Mutating a minibinder against a Thalassotalea nucleotidyltransferase family protein

The target is a nucleotidyltransferase family protein from Thalassotalea.

Target sequence: MANPSNSPQRNQTTNQPGSQSGNEKVSQVEKVAGDETVAIVLAAGFSKRFGSDKRFHPLQLSNKETVQSKPLLQATLDSIVPQFQHIVVVHRFEDEDILALLKHYPVNAVAAPKAPIGLGVSLATAAKYILEKTQPPKRLMVFLGDMPNIKHATIEQLLAQSAKSPDAVVRPRYQGKSGHPVCLPATFLKALTSLNRDEGAAALIQTSNCPVLRVDVNDSGVLFDIDTPEQSG

Starting binder: DLYKIRGIIRRIRNLERSIARYAREIIEAARRGGEGSRERMRILIRRLRDAMDQAEKHAKYLLFLLEELAAQ

Modelled complex:
Amino acid sequence: MANPSNSPQRNQTTNQPGSQSGNEKVSQVEKVAGDETVAIVLAAGFSKRFGSDKRFHPLQLSNKETVQSKPLLQATLDSIVPQFQHIVVVHRFEDEDILALLKHYPVNAVAAPKAPIGLGVSLATAAKYILEKTQPPKRLMVFLGDMPNIKHATIEQLLAQSAKSPDAVVRPRYQGKSGHPVCLPATFLKALTSLNRDEGAAALIQTSNCPVLRVDVNDSGVLFDIDTPEQSG
Amino acid sequence: DLYKIRGIIRRIRNLERSIARYAREIIEAARRGGEGSRERMRILIRRLRDAMDQAEKHAKYLLFLLEELAAQ
Repeated sequence: MANPSNSPQRNQTTNQPGSQSGNEKVSQVEKVAGDETVAIVLAAGFSKRFGSDKRFHPLQLSNKETVQSKPLLQATLDSIVPQFQHIVVVHRFEDEDILALLKHYPVNAVAAPKAPIGLGVSLATAAKYILEKTQPPKRLMVFLGDMPNIKHATIEQLLAQSAKSPDAVVRPRYQGKSGHPVCLPATFLKALTSLNRDEGAAALIQTSNCPVLRVDVNDSGVLFDIDTPEQSG
Repeated sequence: DLYKIRGIIRRIRNLERSIARYAREIIEAARRGGEGSRERMRILIRRLRDAMDQAEKHAKYLLFLLEELAAQ
């Protein structure tokens, strides 16, 4: 009594029991969450500690062939772009150098007002732009433009948690410290348009009574930014 | 880099599905007719335009990445 199913299954048995073939398993939660979340990248500021435009500060990246240098903002965008369908980059008024950098990226570049300058103004600028969309997102994920070391897996964890907890603010925690990026329900969009100070969303989150969920991540990149030149070299 | 390329291809595919869906919904709204139907079609056309704009951005980025790879 032979079992004829052994031979036909060789062409179809790339799957493992209880697990899955890696190529066929695209997480539907991550796919949908990334399509429904707008990434906001705040790139209108610069660090006074450098005395220069932080977005163009060289970030040395080692690889097997050479130590490479690239602009800090470019490195930050490279970690974000594969994860999101819609990306809004807020840049300074009349920022030709940023526009040239962004030329090849699949982002929506939006100019902040000439004045006032601040994180709240940049968030308000992004929020106003997003509200003009005819397909409103379910979530926002707010990135600083100077955090190139956030791991892809961290972004995936935050997207998954945000999809599970749609009414909560979600942010990463590394070794007890809360970091970036910060995921906000899209219901924050209207209130974000009223920000006009240098403070980001923190006061708005606090007064909203919205729960804040912190996701423990193994990623120091959520706390790390390039404010100090010795850290880049 | 392969991770970036795979992500962009996935975004393009999802955007293509959205474009097709909006087009079908516009046709369906036109068949129903009426005053509310025109406003619904206007909303859907804006969504279609946005999805087409995003798909173009991702396609241009994909081309840029592939040209960089080929130049190596």

All structures and outcomes described here are model predictions, and none comes from an experiment.

1. The first mutant is A55Y, in the binder's second helix, where Ala55 makes no lasting contact with the target. Applied to this binder, the mutation is predicted to be neutral for binding. Tyr55 does not engage the target either. Nearby, the binder's His58 trades a hydrogen bond to the backbone of the target's Gln85 for packing against that residue. A larger side chain probably offers little when it has no target surface to meet, and the starting design stays.

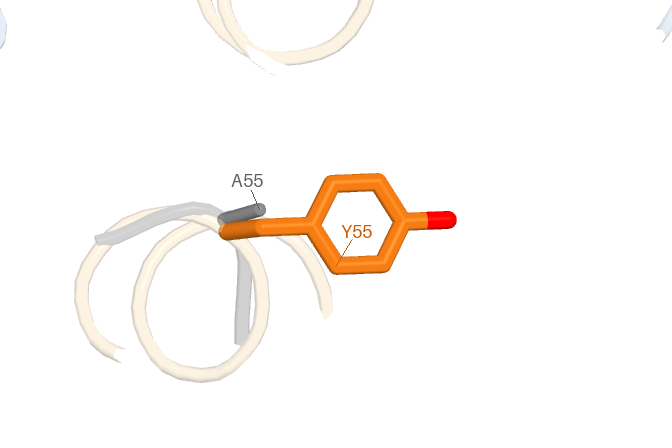
A55Y with the old binder overlaid on the new pose, in the close-up colours of gray for the old side chain, orange for the new and blue for target residues, though none is near enough to draw here. The close-ups each come from a single predicted structure, whose polar contacts are dashed; the discussion ignores those that don't recur across predictions.

2. K57F changes a second-helix lysine that lies against the target's Pro106 and Val107. In the prediction, this seems to hurt binding badly. The mutant cannot be placed reliably on the target, so there are no new contacts to interpret. Lysine can lay its flexible carbon chain along a surface while keeping its charged tip in water, and a rigid ring may be unable to do the same job. Lys57 is kept.

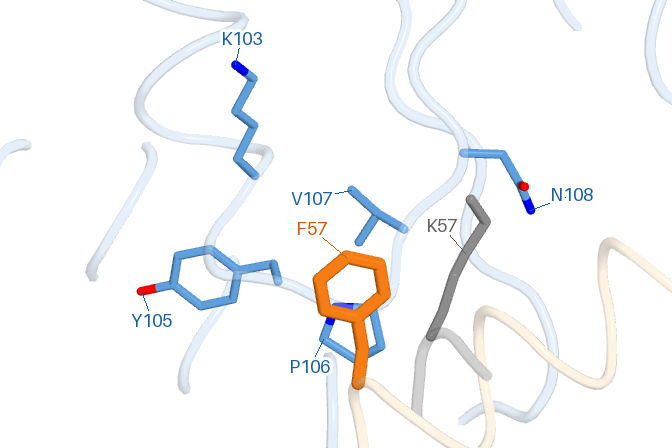
K57F beside the target's Lys103, Tyr105, Pro106, Val107 and Asn108.

3. Y22L is in the first helix, where Tyr22 only grazes the target's Gln135. This variant is predicted to bind about as tightly as the best design so far. Leu22 has no persistent partner on the target. The tyrosine's marginal contact is presumably worth little in this design, but leucine brings no advantage and is not adopted.

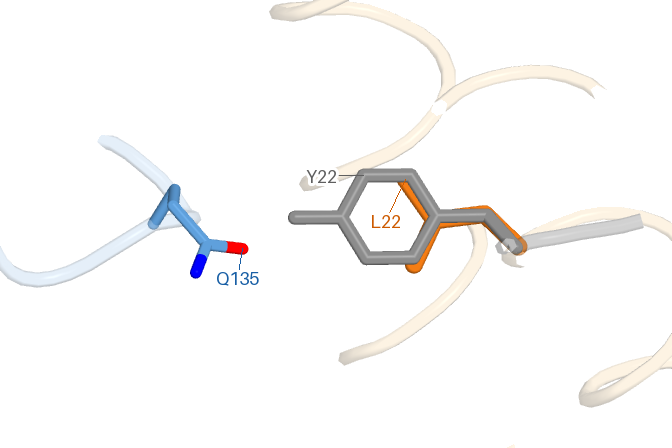
Y22L beside the target's Gln135.

4. R17A shortens a first-helix arginine that has no regular contact with the target. The mutation appears to be neutral for predicted binding. Ala17 makes no contact either. Since both a long side chain and a positive charge can go without consequence, this position probably contributes little to recognition. The starting design remains the reference.

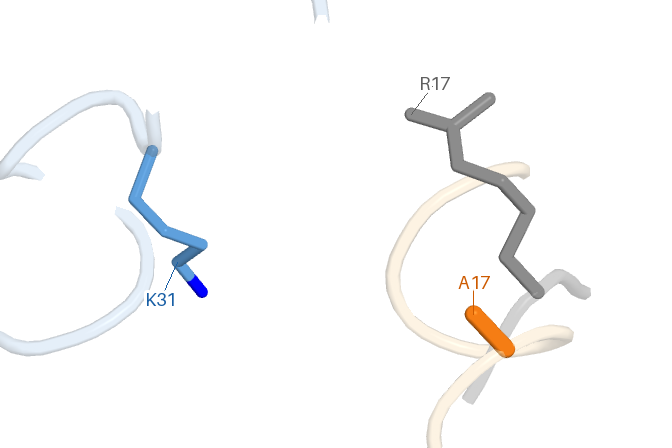
R17A with the target's Lys31.

5. K57V returns to the binder lysine that rests on the target's Pro106 and Val107. The computed call is worse, though by less than with phenylalanine. Again no trustworthy pose emerges. Valine is short, branches close to the backbone and is a poor helix former, so it may struggle to replace lysine's reach. With a large and a small hydrophobic residue both losing ground, greasiness alone is evidently not enough here, and Lys57 stays.

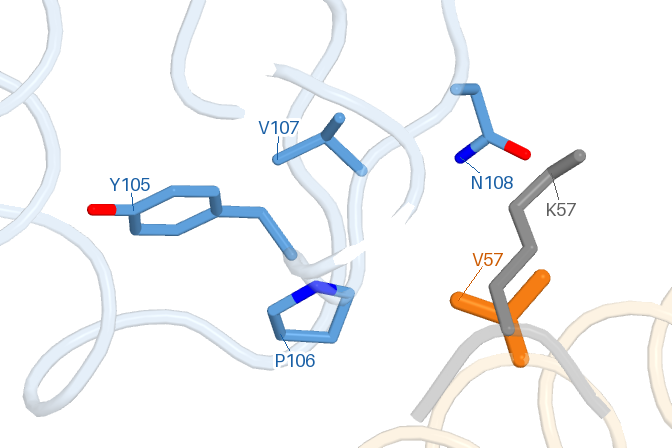
K57V beside the target's Tyr105, Pro106, Val107 and Asn108.

6. Y61L sits one turn further along the second helix, where Tyr61 nestles against the target's Val81, Tyr105 and Pro106. This mutation is predicted to be strongly detrimental to binding. The model no longer settles on a dependable complex. Aromatic rings pack well against proline and other rings, and leucine, although hydrophobic, probably lacks the broad, flat face this patch needs. The mutation is dropped.

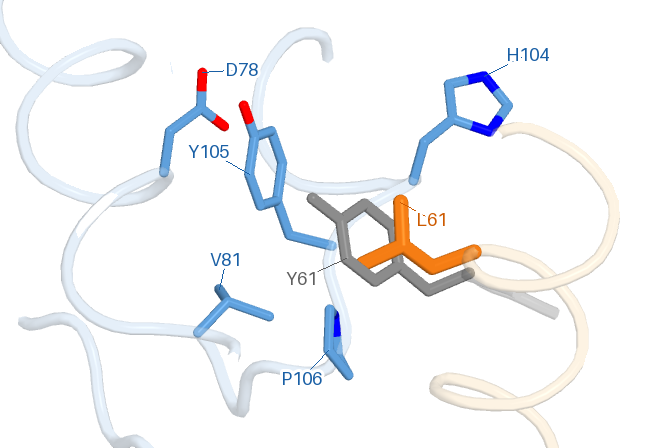
Y61L with the target's Asp78, Val81, His104, Tyr105 and Pro106.

7. Y61Q puts a polar amide in place of the same binder ring, the one touching the target's Val81, Tyr105 and Pro106. It seems to do severe harm to modelled binding. The binder's placement is once more too uncertain to read. Glutamine can form hydrogen bonds, as tyrosine can, so this result and the leucine result together point to the ring as the likely missing feature. Tyr61 is retained.

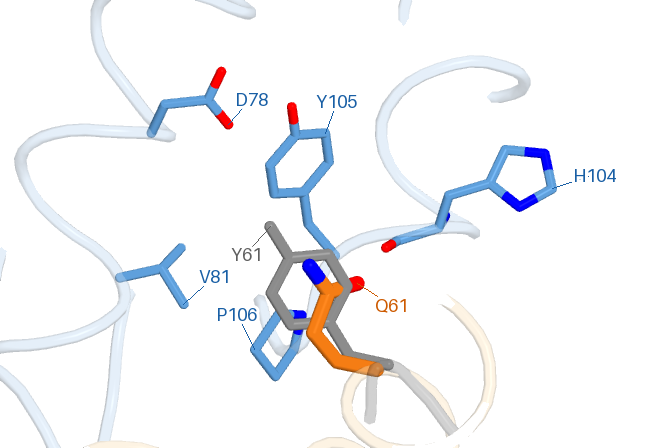
Y61Q with the target's Asp78, Val81, His104, Tyr105 and Pro106.

8. Y3Q is near the start of the first helix, where Tyr3 touches the target's Pro82 and His152 and hydrogen bonds to its Gln83. The variant is expected to bind about as tightly as the best design so far. Gln3 keeps none of those contacts, while the binder's His58 picks up packing against the target's Gln85. Tyr3 looks well connected, yet its interactions seem dispensable, perhaps because they lie at the edge of the interface. The starting design is unchanged.

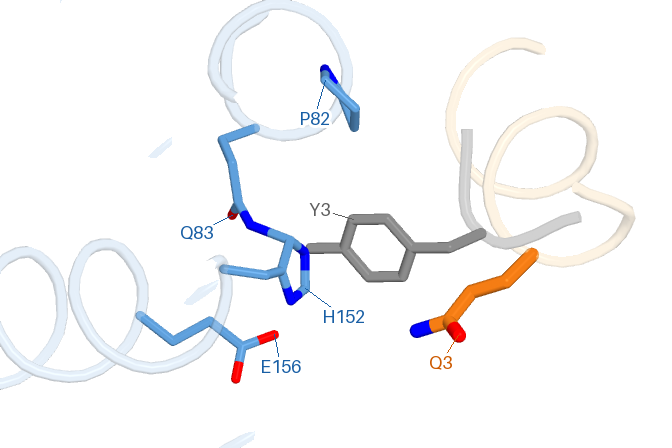
Y3Q with the target's Pro82, Gln83, His152 and Glu156.

9. L15R replaces a first-helix leucine that leans on the target's Gln85. The mutation appears to leave predicted binding where it was. Arg15 still lies against Gln85 and adds hydrogen bonds to its backbone and to the target's His86. Elsewhere, the binder's Arg11 and Lys57 gain hydrogen bonds but lose packing against the target's Phe84 and Val107, respectively, and the binder's His58 loses its bond to the Gln85 backbone. The gains and losses may simply cancel, and Leu15 stays for now.

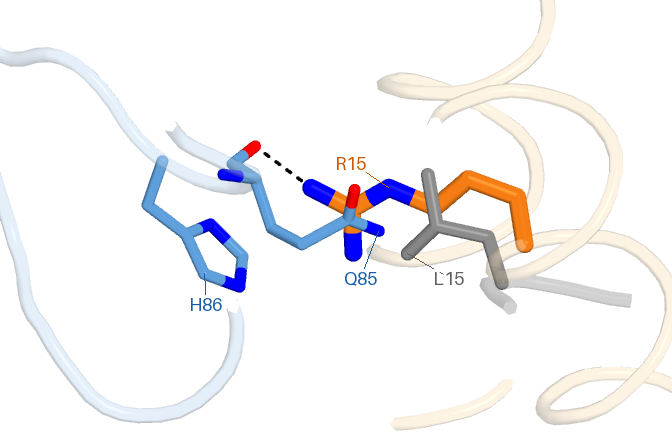
L15R beside the target's Gln85 and His86.

10. R47W is in the second helix, where Arg47 rests against the target's Gln135. The prediction comes out better. Trp47 keeps that contact and extends onto the target's Pro136. The binder's Tyr22 now also settles against Gln135, and its Arg10 forms a salt bridge with the target's Asp35. The broad indole ring probably covers this glutamine and proline loop more fully than arginine does. R47W is carried forward into the best design so far.

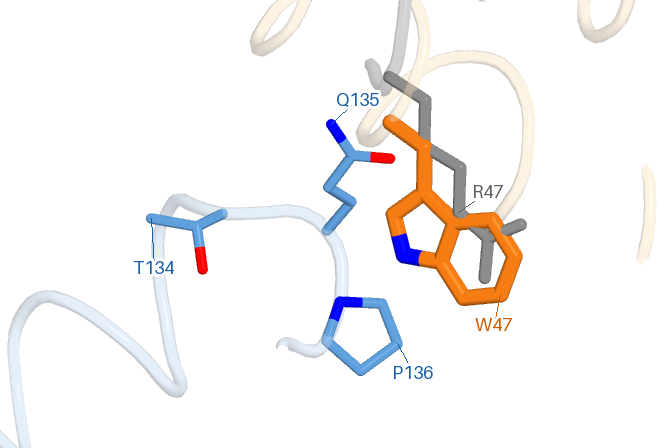
R47W beside the target's Thr134, Gln135 and Pro136.

11. Y3T is made on the Trp47 design, in which the binder's Tyr3 touches the target's Pro82 and His152 and hydrogen bonds to the latter. The mutation is predicted to have no real effect on binding. Thr3 holds no lasting contact, and the binder's Arg10 sits close to the like charge of the target's Lys31. As with glutamine, losing the ring costs nothing evident, which supports a minor role for position 3. The mutation is not kept.

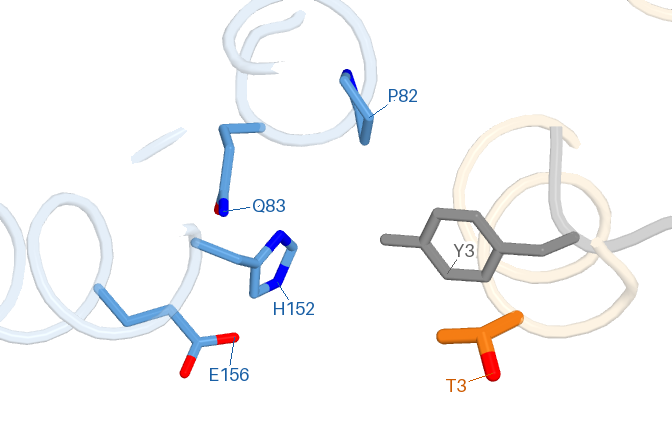
Y3T with the target's Pro82, Gln83, His152 and Glu156.

12. Y61L is tried again, now alongside Trp47, with the binder's Tyr61 still seated on the target's Val81, Tyr105 and Pro106. It seems to hurt predicted binding just as before, by a wide margin. No reliable arrangement of the two proteins results. The gain at position 47 apparently cannot make up for losing the ring at position 61, so the tyrosine stays.

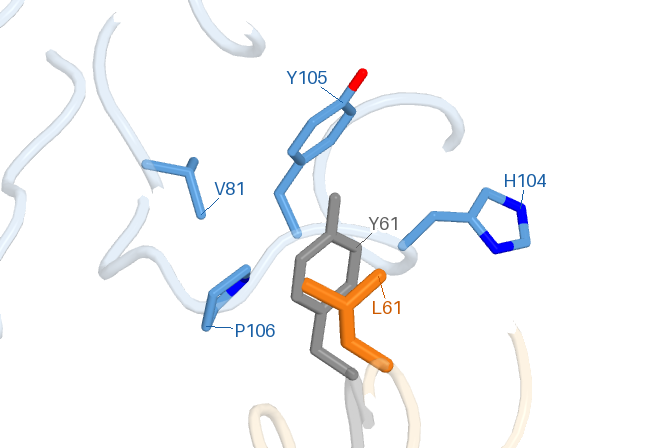
Y61L with the target's Val81, His104, Tyr105 and Pro106.

13. L15W revisits the binder leucine that touches the target's Gln85. This variant is predicted to bind more tightly than the best design so far. Trp15 spans both Gln85 and the target's His86, and the binder's Arg11 and Asn14 gain hydrogen bonds to Gln85. Some packing by the binder's Asp50, Gln54 and Lys57 is lost. A large, flat ring likely suits these two target residues and may help position its neighbours around Gln85. L15W joins R47W.

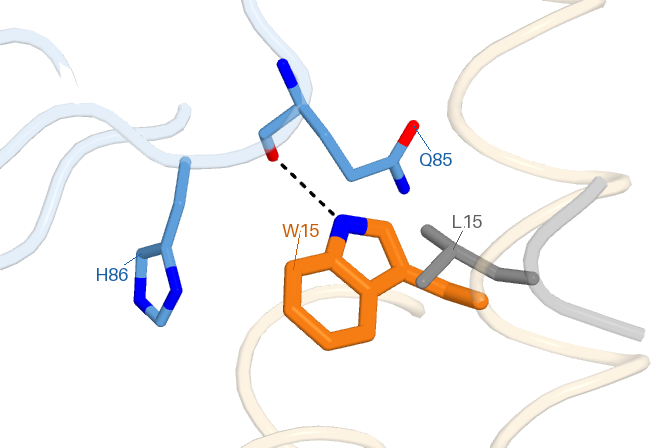
L15W beside the target's Gln85 and His86.

14. W15R swaps that new tryptophan, lying across the target's Gln85 and His86, for arginine. In the model, it appears to compromise binding heavily. Arg15 touches Gln85 and hydrogen bonds to its backbone, but no longer covers His86. The binder's Asp50 also loses hydrogen bonds to the target's His86 and Asn108, while the binder's Ile8 gains contact with the target's Val81. Arginine only matched leucine earlier, so the drop probably reflects giving up the advantage of the indole ring. Trp15 is kept.

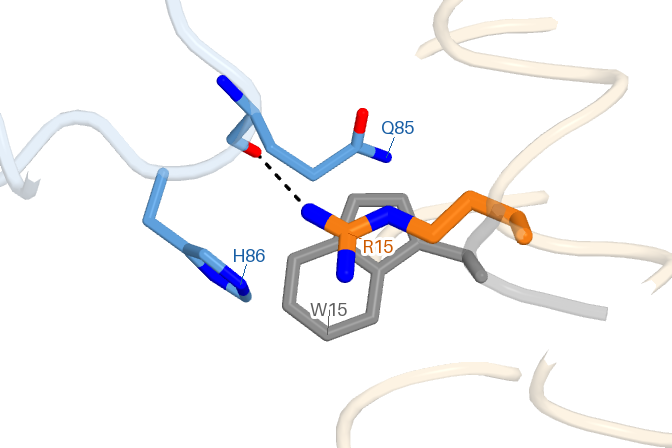
W15R beside the target's Gln85 and His86.

15. Y61H exchanges the binder's tyrosine, which in the current design contacts the target's Val81 and Pro106, for a smaller ring. The computed verdict is worse, though milder than for leucine or glutamine. His61 lies against the target's Tyr105 and Pro106 and hydrogen bonds to the backbone of its His104, but does not reach Val81. A hydrogen bond to the target's Asn108 also passes from the binder's Asp50 to its Lys57. A small, polar ring seems to preserve the pose while filling the patch less well, so Tyr61 remains.

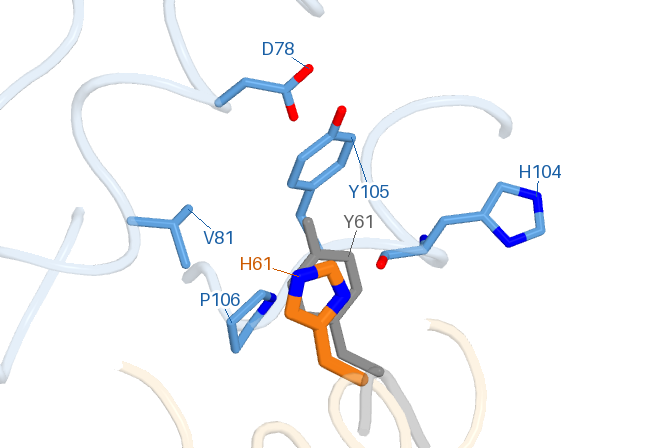
Y61H with the target's Asp78, Val81, His104, Tyr105 and Pro106.

16. D50N+Q54N alters adjacent turns of the second helix. The binder's Asp50 hydrogen bonds to the target's His86, Asn108 and Tyr129, and its Gln54 also bonds to Asn108. Applied together, the mutations are predicted to be beneficial for binding. Asn50 keeps only the Tyr129 bond, Asn54 keeps the Asn108 bond, and the binder's Asp53 now reaches Asn108 too. The contacts alone do not explain the gain. Removing a charge that is costly to bury could help, as could the shorter amide at 54, but neither mutation is tested alone. Both are carried forward.

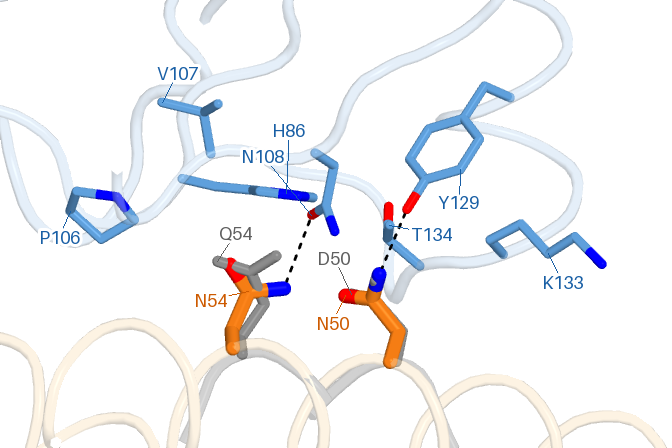
D50N+Q54N with the target's His86, Pro106, Val107, Asn108, Tyr129, Lys133 and Thr134.

17. K4A+Y22R changes two well-separated positions in the first helix. The binder's Lys4 touches the target's Pro82, and its Tyr22 now both lies against and hydrogen bonds to the target's Gln135. The pair seems to hurt predicted binding. Ala4 still touches Pro82, and Arg22 keeps a hydrogen bond to Gln135 but not the packing. The binder's Arg21 loses its own bond to Gln135, while its Arg11 gains one to the target's Gln83 backbone. Tyr22 may matter more now than when leucine replaced it, or losing lysine's charge near the target's Asp78 may be the cost. The effects cannot be separated, and neither mutation is kept.

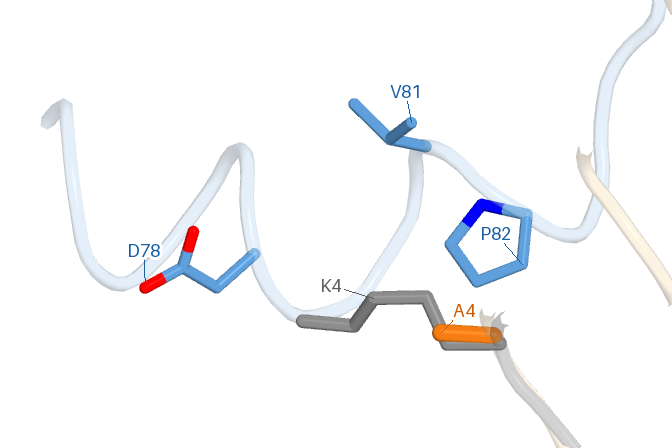
K4A with the target's Asp78, Val81 and Pro82.

18. N14H replaces a first-helix asparagine that hydrogen bonds to the target's Asp35 and Gln85 and also rests against Gln85. The variant is predicted to bind less tightly than the best design so far. His14 touches both target residues but hydrogen bonds to neither, although the binder's Arg11 gains a bond to the target's Gln83 backbone. The compact amide probably bridges these polar groups with a geometry that the bulkier ring cannot match. Asn14 stays.

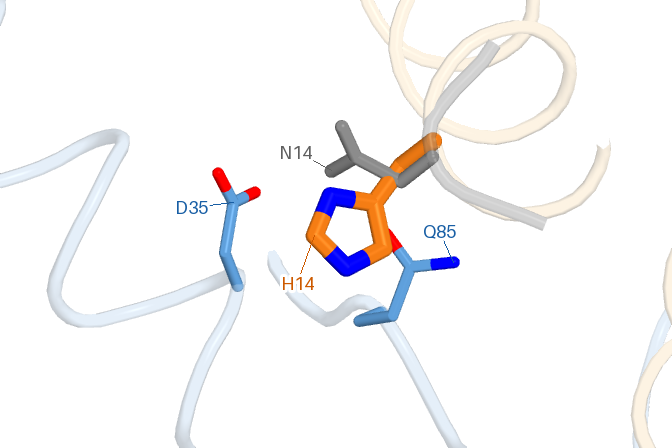
N14H beside the target's Asp35 and Gln85.

The best design overall is mutant 16, which carries L15W+R47W+D50N+Q54N. It is predicted to bind far better than the starting binder, and its interface is modelled with confidence.

Final binder: DLYKIRGIIRRIRNWERSIARYAREIIEAARRGGEGSRERMRILIRWLRNAMDNAEKHAKYLLFLLEELAAQ

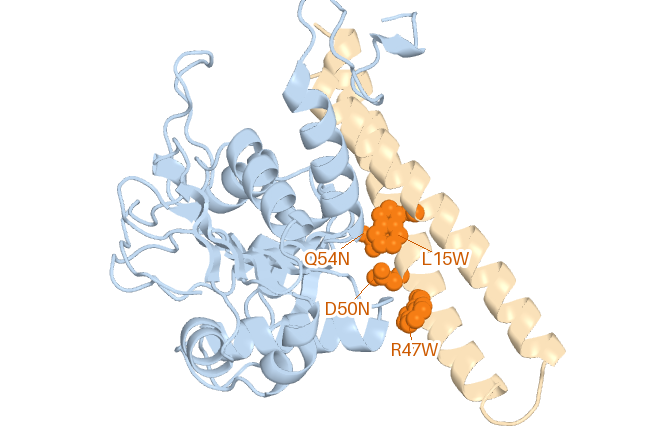
The whole final complex, with the target in pale blue, the binder in pale orange and the side chains that differ from the start as orange spheres.

For this target, the predictions favor large aromatic side chains at three binder positions: Tyr61 on the target's Val81, Tyr105 and Pro106, Trp15 across its Gln85 and His86, and Trp47 along its loop from Thr134 to Pro136. Position 57 does best with the long, flexible lysine, which in the final model lies on the target's Pro106 and hydrogen bonds to its Val107 backbone.

Around these, the predictions favor small amides: the binder's Asn14 between the target's Asp35 and Gln85, and Asn50 and Asn54, judged only as a pair, facing the target's Tyr129 and Asn108. The binder's Arg10 and Arg11 form salt bridges with the target's Asp35, though their importance is untested. Binder positions 3, 17 and 55 tolerate the substitutions tried.

The changes to avoid, going by the predictions, are replacing the binder's Tyr61 with leucine, glutamine or histidine, putting phenylalanine or valine at 57, trading Trp15 for arginine or Asn14 for histidine, and combining K4A with Y22R.